User: The target is the polymerase beta nucleotidyltransferase domain-containing protein from Candidatus Gottesmanbacteria.

Target sequence: MNARTRKQQLQDELDRILPIIRDQYQPEKVFAYGSFANGVTHQWSDLDIAIVKKTNRKFLDRLQDVMMLAQSKIATEFVVYTPEEFEKMARDNYFVRDEIVEKGKLLYEKN

Starting nanobody, numbered sequentially along the chain: QVQLQESGGGLVQPGGSLRLSCAASGTLGEFSILGWYRQAPGKERELVASIFDEDSPSYAESVEGRFTISRDNVKNTLYLQMNSLKPEDTAMYYCRDFNTRSWGQGTQVTVSS

Modelled complex:
């Protein structure tokens, strides 16, 4: 029986969920960030995904929407910003600017 | 890094009220998404309330109408006003900054039946 590394497990899960999010949720942008995206994966690492989606849904409802679509099989954390929220935070919030925009991995961008 | 410290938990009778506070070291006024989670014994943590700014609070269905989330950016403090408390609200309550994914240490709320 072949065992997959944690990094490979997270990559396999990303490969599964990214098309689902892209095609069914149709966001503006998708980033990976955190230890997986920075190449420092350990046995307890999560798959950390930031999504930018034009929507009138409240934050908690967006989170539920994405979780229902992805139905993650391994520890996956989502955060969903509107474009307006993301633009303000990318300018004024050090974590979003530094850890998501600068250090994160842009996985998908519409158009 | 942001460090978060919850307070205001305690023992209360059904129908009672509590106000939880979450103090942050650092600045909460930089357009953060903040929230409160709770974890009952043997259960997973569940998100009960979140807030981006004064016009964007959201709540889990189980607490809507009874709980109010708010923030004071001058004091770097997040609040949860809990009214009409029920025994099923008994849990450890945690605040979270969704951007940094930081957690507080938790404060216990116990609603006696």
């Amino acid at each position: 029986m072949n065992a997959r590394t944690r990094k490979q497990q997270l990559q396999d899960e990303l490969d599964r969920i990214l098309p689902i999010i892209r095609d069914q949720y149709q966001p503006e942008k998708v980033f990976a960030y955190g230890s997986f995206a920075n190449g420092v994966t350990h046995q307890w690492s999560d798959l950390d995904i930031a999504i930018v989606k034009k929507t009138n849904r409240k934050f908690l409802d967006r989170l539920q929407d994405v979780m229902m679509l992805a139905q993650s099989k391994i520890a996956t954390e989502f955060v969903v910003y509107t474009p307006e929220e993301f633009e303000k935070m990318a300018r004024d919030n050090y974590f979003v600017r530094d850890e998501i925009v600068e250090k994160g991995k842009l996985l998908y961008e519409k158009n | 890094q942001v460090q978060l410290q919850e307070s205001g938990g305690g023992l209360v009778q059904p129908g009672g009220s509590l106000r939880l506070s979450c103090a942050a070291s650092g600045t909460l006024g930089e357009f953060s998404i903040l929230g409160w989670y709770r974890q009952a014994p043997g259960k997973e943590r569940e998100l009960v309330a979140s807030i981006f700014d004064e016009d964007s609070p959201s709540y889990a269905e189980s607490v809507e109408g009874r709980f109010t989330i708010s923030r004071d950016n001058v004091k770097n403090t997040l609040y949860l006003q809990m009214n009409s408390l029920k025994p099923e609200d008994t849990a450890m309550y945690y605040c979270r900054d969704f951007n940094t994914r930081s957690w507080g240490q938790g404060t216990q709320v116990t609603v006696s039946s």

Advisor: Every structure and binding effect described here is computed rather than measured.

User: What's the binding verdict on proline in place of the nanobody's Phe31, in CDR1?

Advisor: Favorable: stronger predicted binding. Phe31 rests against the target's Met89 and Asp92. Proline keeps Met89, trades Asp92 for Lys88 and gains a backbone hydrogen bond to Asn93. This variant becomes the baseline.

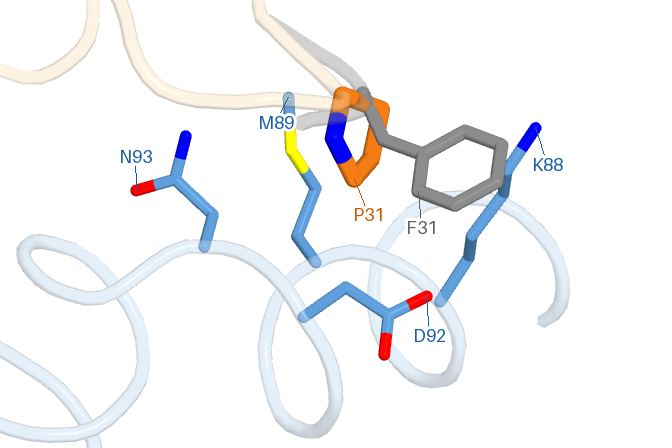
Proline in place of Phe31 beside target Lys88, Met89, Asp92 and Asn93, with the old side chain gray, the new one orange and the target's residues blue. Each close-up shows one of several predicted models, with close polar atoms joined by dashes; the text follows the consensus of the predictions, so the two can differ.

User: Predict how aspartate in place of Ser56, in CDR2, affects complex formation.

Advisor: Complex formation is predicted to be favored, and the mutation stays. Serine has no lasting contact, and aspartate sits near the target's like-charged Glu85, which hardly explains the gain. It may come from CDR1, where Thr27, Gly29 and Glu30 form backbone hydrogen bonds with the target's Asn93 or Tyr94.

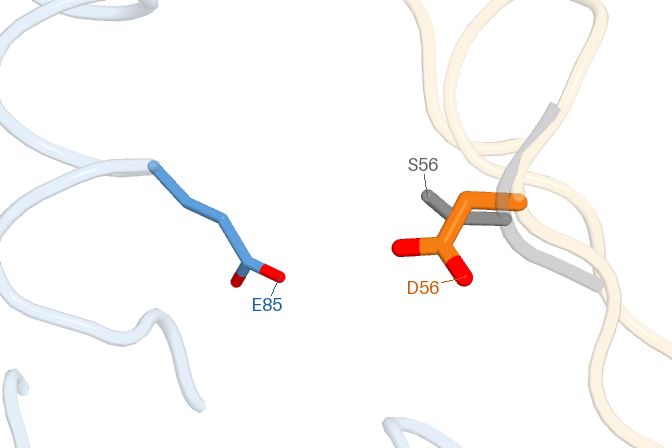
Aspartate in place of Ser56, with target Glu85.

User: Would a variant with valine in place of Phe52, proline in place of Asn99 and serine in place of Thr100 outcompete the baseline?

Advisor: Yes, it is predicted to, and all three carry forward. In CDR2, valine only grazes the target's Phe59 and Glu85, whereas phenylalanine lies against Glu85 and Met89. In CDR3, proline trades asparagine's Tyr81 hydrogen bond and Val96 contact for Met89, and serine touches Phe95 more lightly than threonine. The recently gained CDR1 hydrogen bonds vanish, so the contacts leave the improvement unexplained.

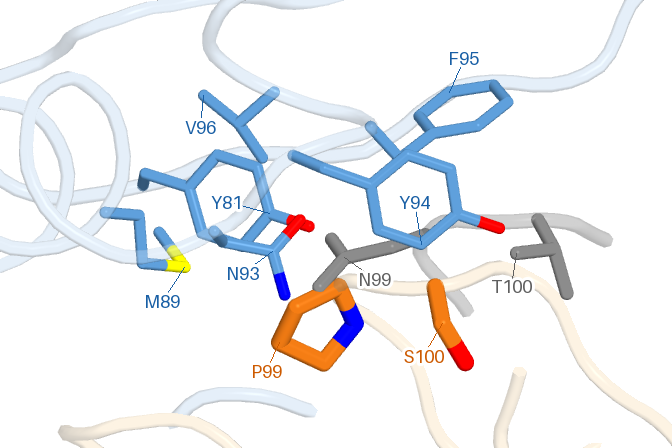
Proline in place of Asn99 and serine in place of Thr100, with target Tyr81, Met89, Asn93, Phe95 and Val96.

User: How does leucine in place of Gly29, in CDR1, alter recognition of the target?

Advisor: Predicted recognition improves, and leucine is kept. Neither residue holds a steady contact, so the effect is probably indirect. The nanobody's Pro31 now engages the target's Asp92 and Asn93, and its Ile33 meets Met89, although its Arg101 loses a salt bridge to Glu77.

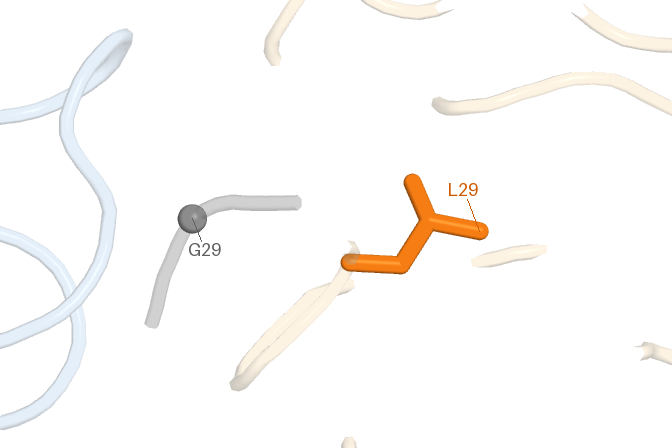
Leucine in place of Gly29, with the old binder laid onto the new pose.

User: Tell me whether asparagine in place of Asp56, with proline in place of Phe98, gains or loses affinity.

Advisor: It loses a great deal of predicted affinity, so the baseline stands. Asp56 by now forms a salt bridge with the target's Lys58, which neutral asparagine gives up. In CDR3, Phe98 covers the target's hydrophobic Phe59 and Leu63, while proline reaches only Phe59. Either loss could matter.

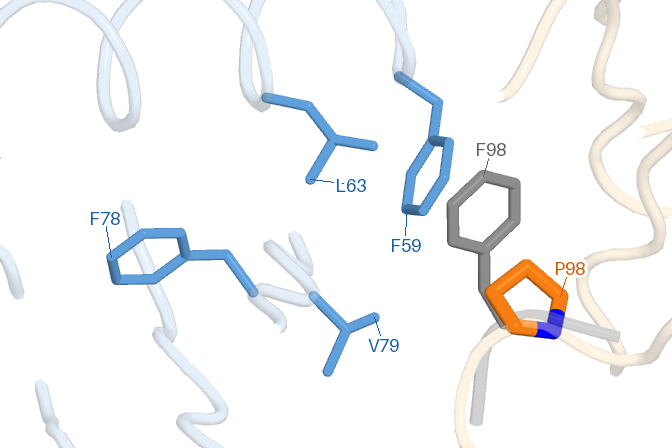
Proline in place of Phe98, with target Phe59, Leu63, Phe78 and Val79.

User: What's the verdict on phenylalanine back in place of Pro31?

Advisor: Indifferent: no real change in predicted binding, and proline stays. Phenylalanine loses the target's Met89 but keeps Lys88, Asp92 and the backbone hydrogen bond to Asn93. In this background, that bond evidently doesn't require proline.

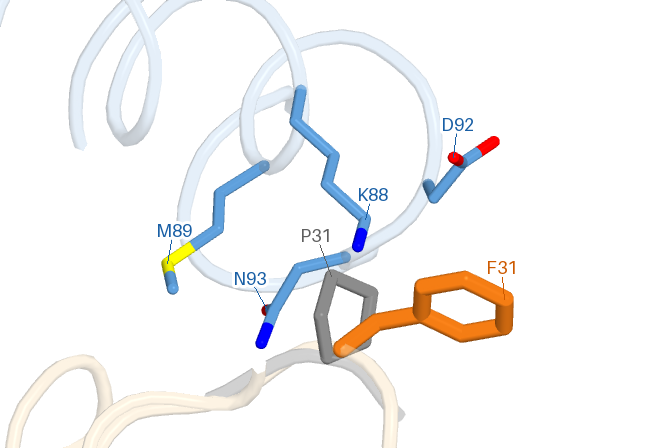
Phenylalanine in place of Pro31, with target Lys88, Met89, Asp92 and Asn93.

User: Predict the effect on complex formation of alanine in place of Glu54 and glycine in place of Arg101.

Advisor: Complex formation is predicted to be favored, making this the baseline. Position 54, in CDR2, has no stable contact either way. Glycine surrenders Arg101's packing against the target's Tyr33 and its salt bridge to Asp48, while the nanobody's Phe98 gains Val79. Removing the long arginine may let CDR3 settle, though neither mutation is tested alone.

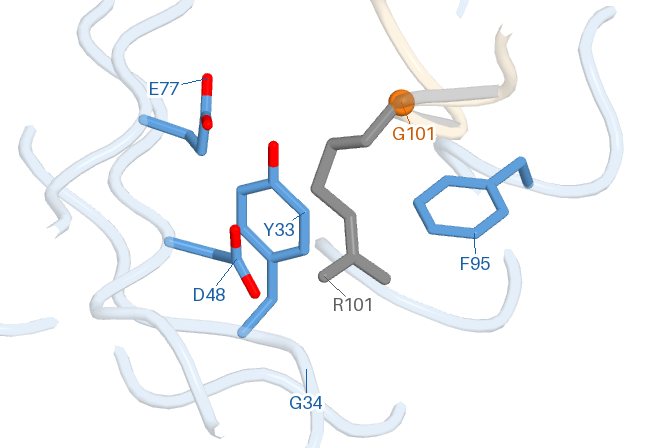
Glycine in place of Arg101, with target Tyr33, Gly34, Asp48, Glu77 and Phe95.

User: Would serine in place of Thr27, methionine in place of Ser32 and leucine in place of Pro99 outcompete the baseline?

Advisor: No, the variant is predicted to lose badly. In CDR1, position 27 drops its faint touch on the target's Tyr94, and methionine merely brushes Met89 and Asn93, as Ser32 does. Leucine adds Tyr81 and Asn93 to proline's Val96 contact. However, the nanobody's Ser50 leaves Phe59 and its Phe98 leaves Val79, suggesting that the added bulk disturbs the fit elsewhere.

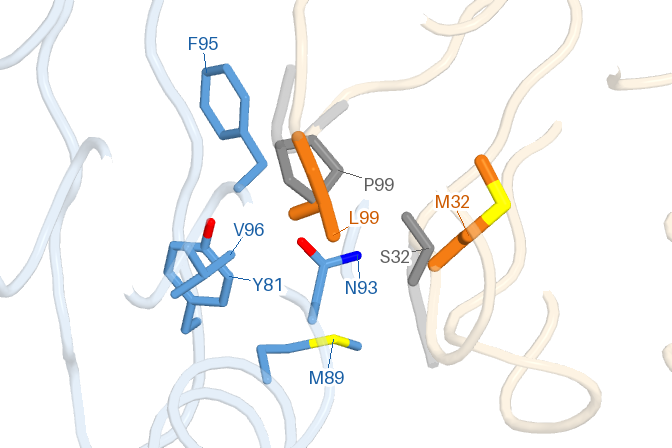
Leucine in place of Pro99 and methionine in place of Ser32, with target Tyr81, Met89, Asn93, Phe95 and Val96.

User: How does alanine in place of Ser100 alter recognition?

Advisor: Predicted recognition worsens sharply, so serine stays. Both residues lie against the target's Phe95, but the nanobody's neighboring Pro99 slips from Val96 to Phe95. Serine's hydroxyl may help hold the loop's shape.

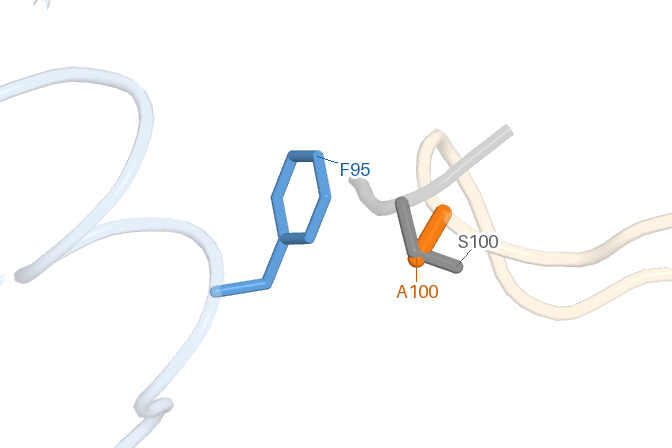
Alanine in place of Ser100, with target Phe95.

User: Does valine in place of Ser100 gain or lose affinity?

Advisor: It loses predicted affinity, though less than alanine, and is also dropped. Contact with the target's Phe95 persists, and the nanobody's Pro99 again leaves Val96. Both nonpolar replacements fall short, consistent with a role for the hydroxyl.

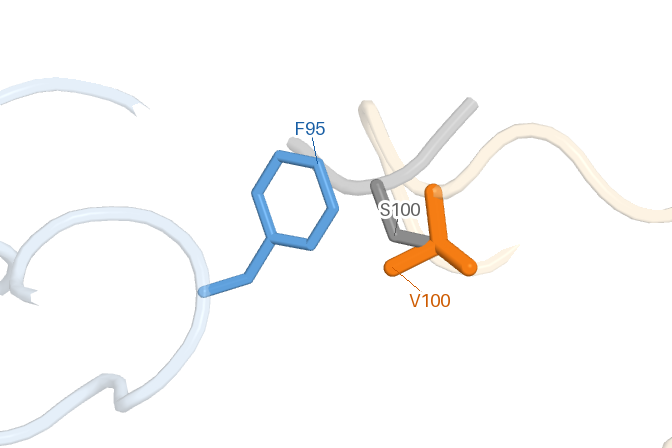
Valine in place of Ser100, with target Phe95.

User: What's the verdict on leucine in place of Ile33, isoleucine in place of Val52 and tyrosine in place of Phe98?

Advisor: Unfavorable: much weaker predicted binding, so none is kept. Ile33, in CDR1, spans the target's Phe59, Tyr81 and Met89, but leucine retains only Phe59. Isoleucine at 52 loosens valine's contact with Glu85, while tyrosine keeps phenylalanine's partners. The branching of Ile33 may suit this hydrophobic surface, but its role isn't isolated.

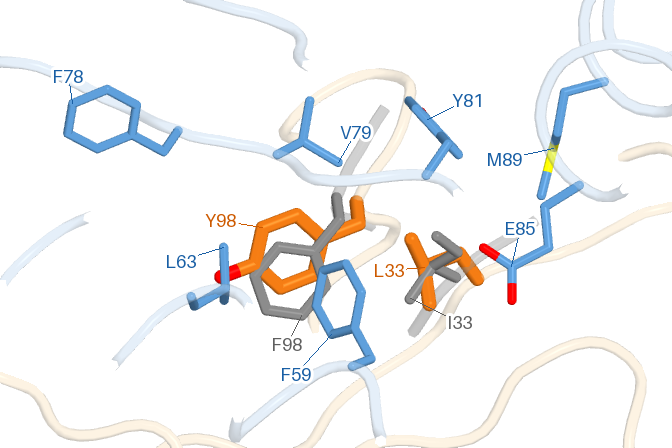
Tyrosine in place of Phe98 and leucine in place of Ile33, with target Phe59, Leu63, Val79, Tyr81 and Met89.

User: Predict complex formation with isoleucine in place of both Ser32 and Asp56, and alanine in place of Phe98.

Advisor: It is predicted to be strongly disfavored, and the baseline holds. No reliable binding arrangement emerges, so the new contacts are unknown. The mutations enlarge position 32, remove the charge that pairs with the target's Lys58 and delete the ring covering Phe59, Leu63 and Val79. Any of these could contribute.

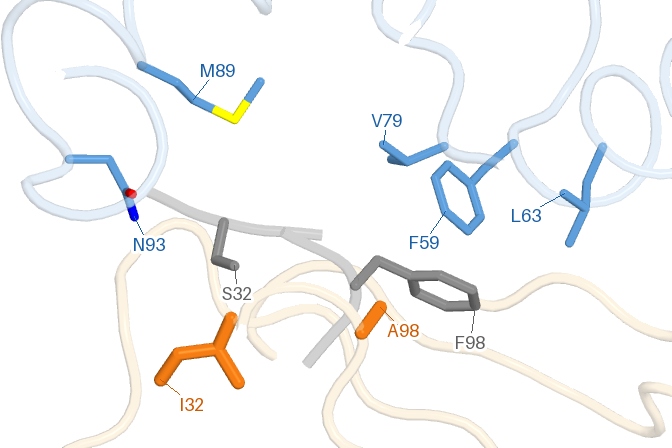
Alanine in place of Phe98 and isoleucine in place of Ser32, with target Phe59, Leu63, Val79, Met89 and Asn93.

User: Would tyrosine in place of Pro31, glutamine in place of Pro57 and tyrosine in place of Arg96 outcompete the baseline?

Advisor: Plausibly not; they look evenly matched in the predictions, so the baseline remains. Tyr31 loses the target's Met89 but keeps the Asn93 backbone bond. Position 57, in CDR2, skims Lys58 either way, and Tyr96, in CDR3, gives up the salt bridge to Glu77. The nanobody's Asp53 and Asp56 also lose their salt bridges, perhaps offset by new contacts from its Val52 and Asp56 to the target's Phe59.

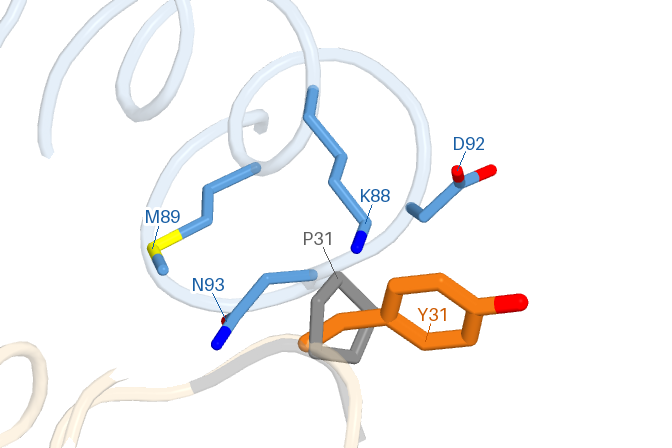
Tyrosine in place of Pro31, with target Lys88, Met89, Asp92 and Asn93.

User: How does tyrosine in place of Phe98, on its own, alter recognition?

Advisor: Predicted recognition worsens, so phenylalanine stays. The ring still meets the target's Phe59 and Leu63 but here loses Val79, and the nanobody's Ser50 comes off Phe59. A polar hydroxyl probably suits this nonpolar patch poorly.

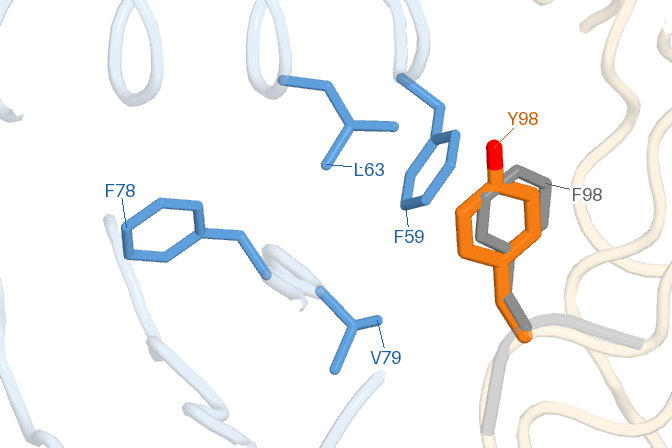
Tyrosine in place of Phe98, with target Phe59, Leu63, Phe78 and Val79.

User: Tell me whether valine in place of Phe98 gains or loses affinity.

Advisor: It loses predicted affinity and is set aside. Valine keeps the target's Phe59 and Val79 but misses Leu63. Being hydrophobic seems insufficient without the reach to span the patch.

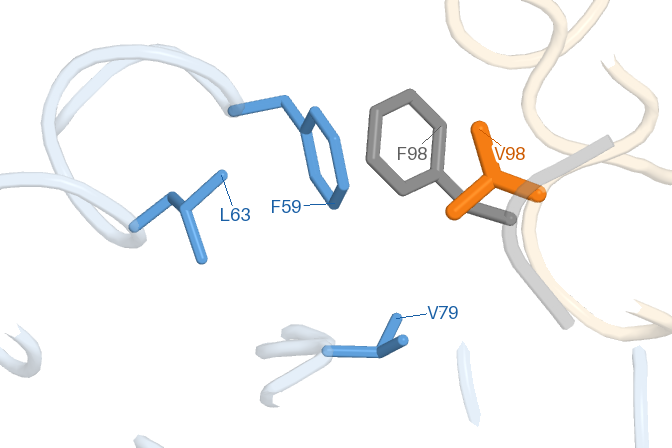
Valine in place of Phe98, with target Phe59, Leu63 and Val79.

User: What's the verdict on glutamine in place of Ser32?

Advisor: Unfavorable: far weaker predicted binding, so serine remains. Glutamine loses serine's light touch on the target's Met89 and Asn93, and the nanobody shifts. Its Pro31 loses Asp92 and the Asn93 hydrogen bond, and its Ile33 loses Met89. Every larger residue tried at 32 appears in a much poorer variant, suggesting that space is tight.

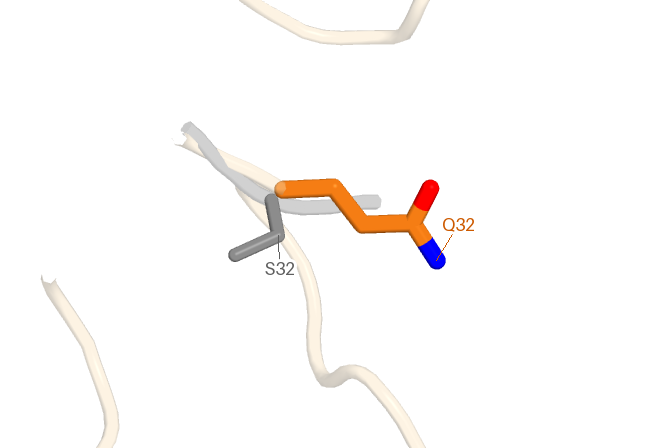
Glutamine in place of Ser32, with the old binder laid onto the new pose.

User: Predict complex formation with glycine in place of Ser50, threonine in place of Val52 and alanine in place of Ser100.

Advisor: It is predicted to be disfavored, leaving the baseline unchanged. In CDR2, glycine gives up serine's packing against the target's Phe59, and threonine holds Glu85 more loosely than valine. Alanine keeps Phe95, while the nanobody's Pro99 again leaves Val96. The loss is smaller than with alanine alone, for no clear reason.

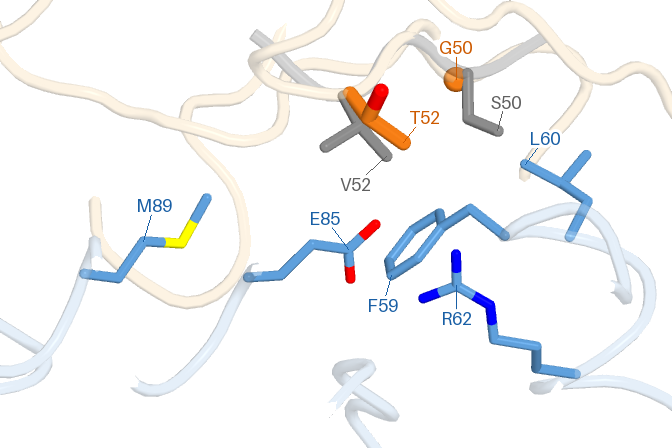
Threonine in place of Val52 and glycine in place of Ser50, with target Phe59, Leu60, Arg62, Glu85 and Met89.

User: Which design is best overall, and what does this target want?

Advisor: The best carries Leu29, Pro31, Val52, Ala54, Asp56, Pro99, Ser100 and Gly101. It has a confidently modelled interface and is predicted to bind far better than the start.

Its sequence: QVQLQESGGGLVQPGGSLRLSCAASGTLLEPSILGWYRQAPGKERELVASIVDADDPSYAESVEGRFTISRDNVKNTLYLQMNSLKPEDTAMYYCRDFPSGSWGQGTQVTVSS

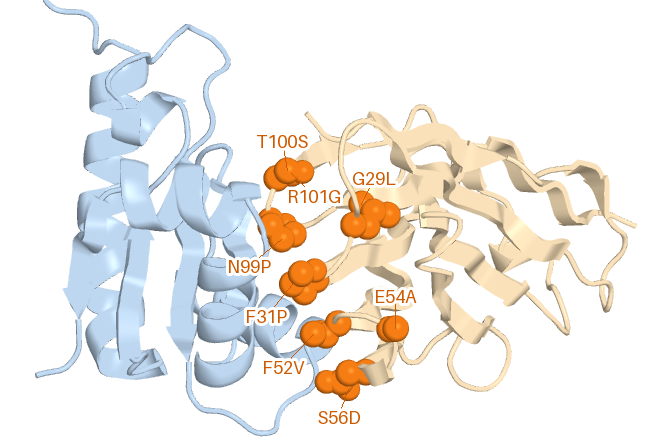
The whole final complex, with the target pale blue, the binder pale orange and side chains that differ from the start as orange spheres.

The predictions favor hydrophobic coverage around the target's Phe59. The nanobody's Phe98 spans Phe59, Leu63 and Val79, its Ile33 bridges Phe59, Tyr81 and Met89, its Ser50 adjoins Phe59, and its framework Leu47 meets Leu60. Compact residues suit CDR3, with Pro99 on the target's Val96 and Ser100 on Phe95.

Nanobody position 31 accepts proline or an aromatic ring, with its backbone bonding to the target's Asn93. The nanobody's Asp53, Asp56 and Arg96 pair with the target's Lys88, Lys58 and Glu77 respectively, though these salt bridges appear replaceable.

The predictions argue against enlarging the nanobody's Ser32, replacing its Ser100 with a nonpolar residue, and making its Phe98 smaller or more polar.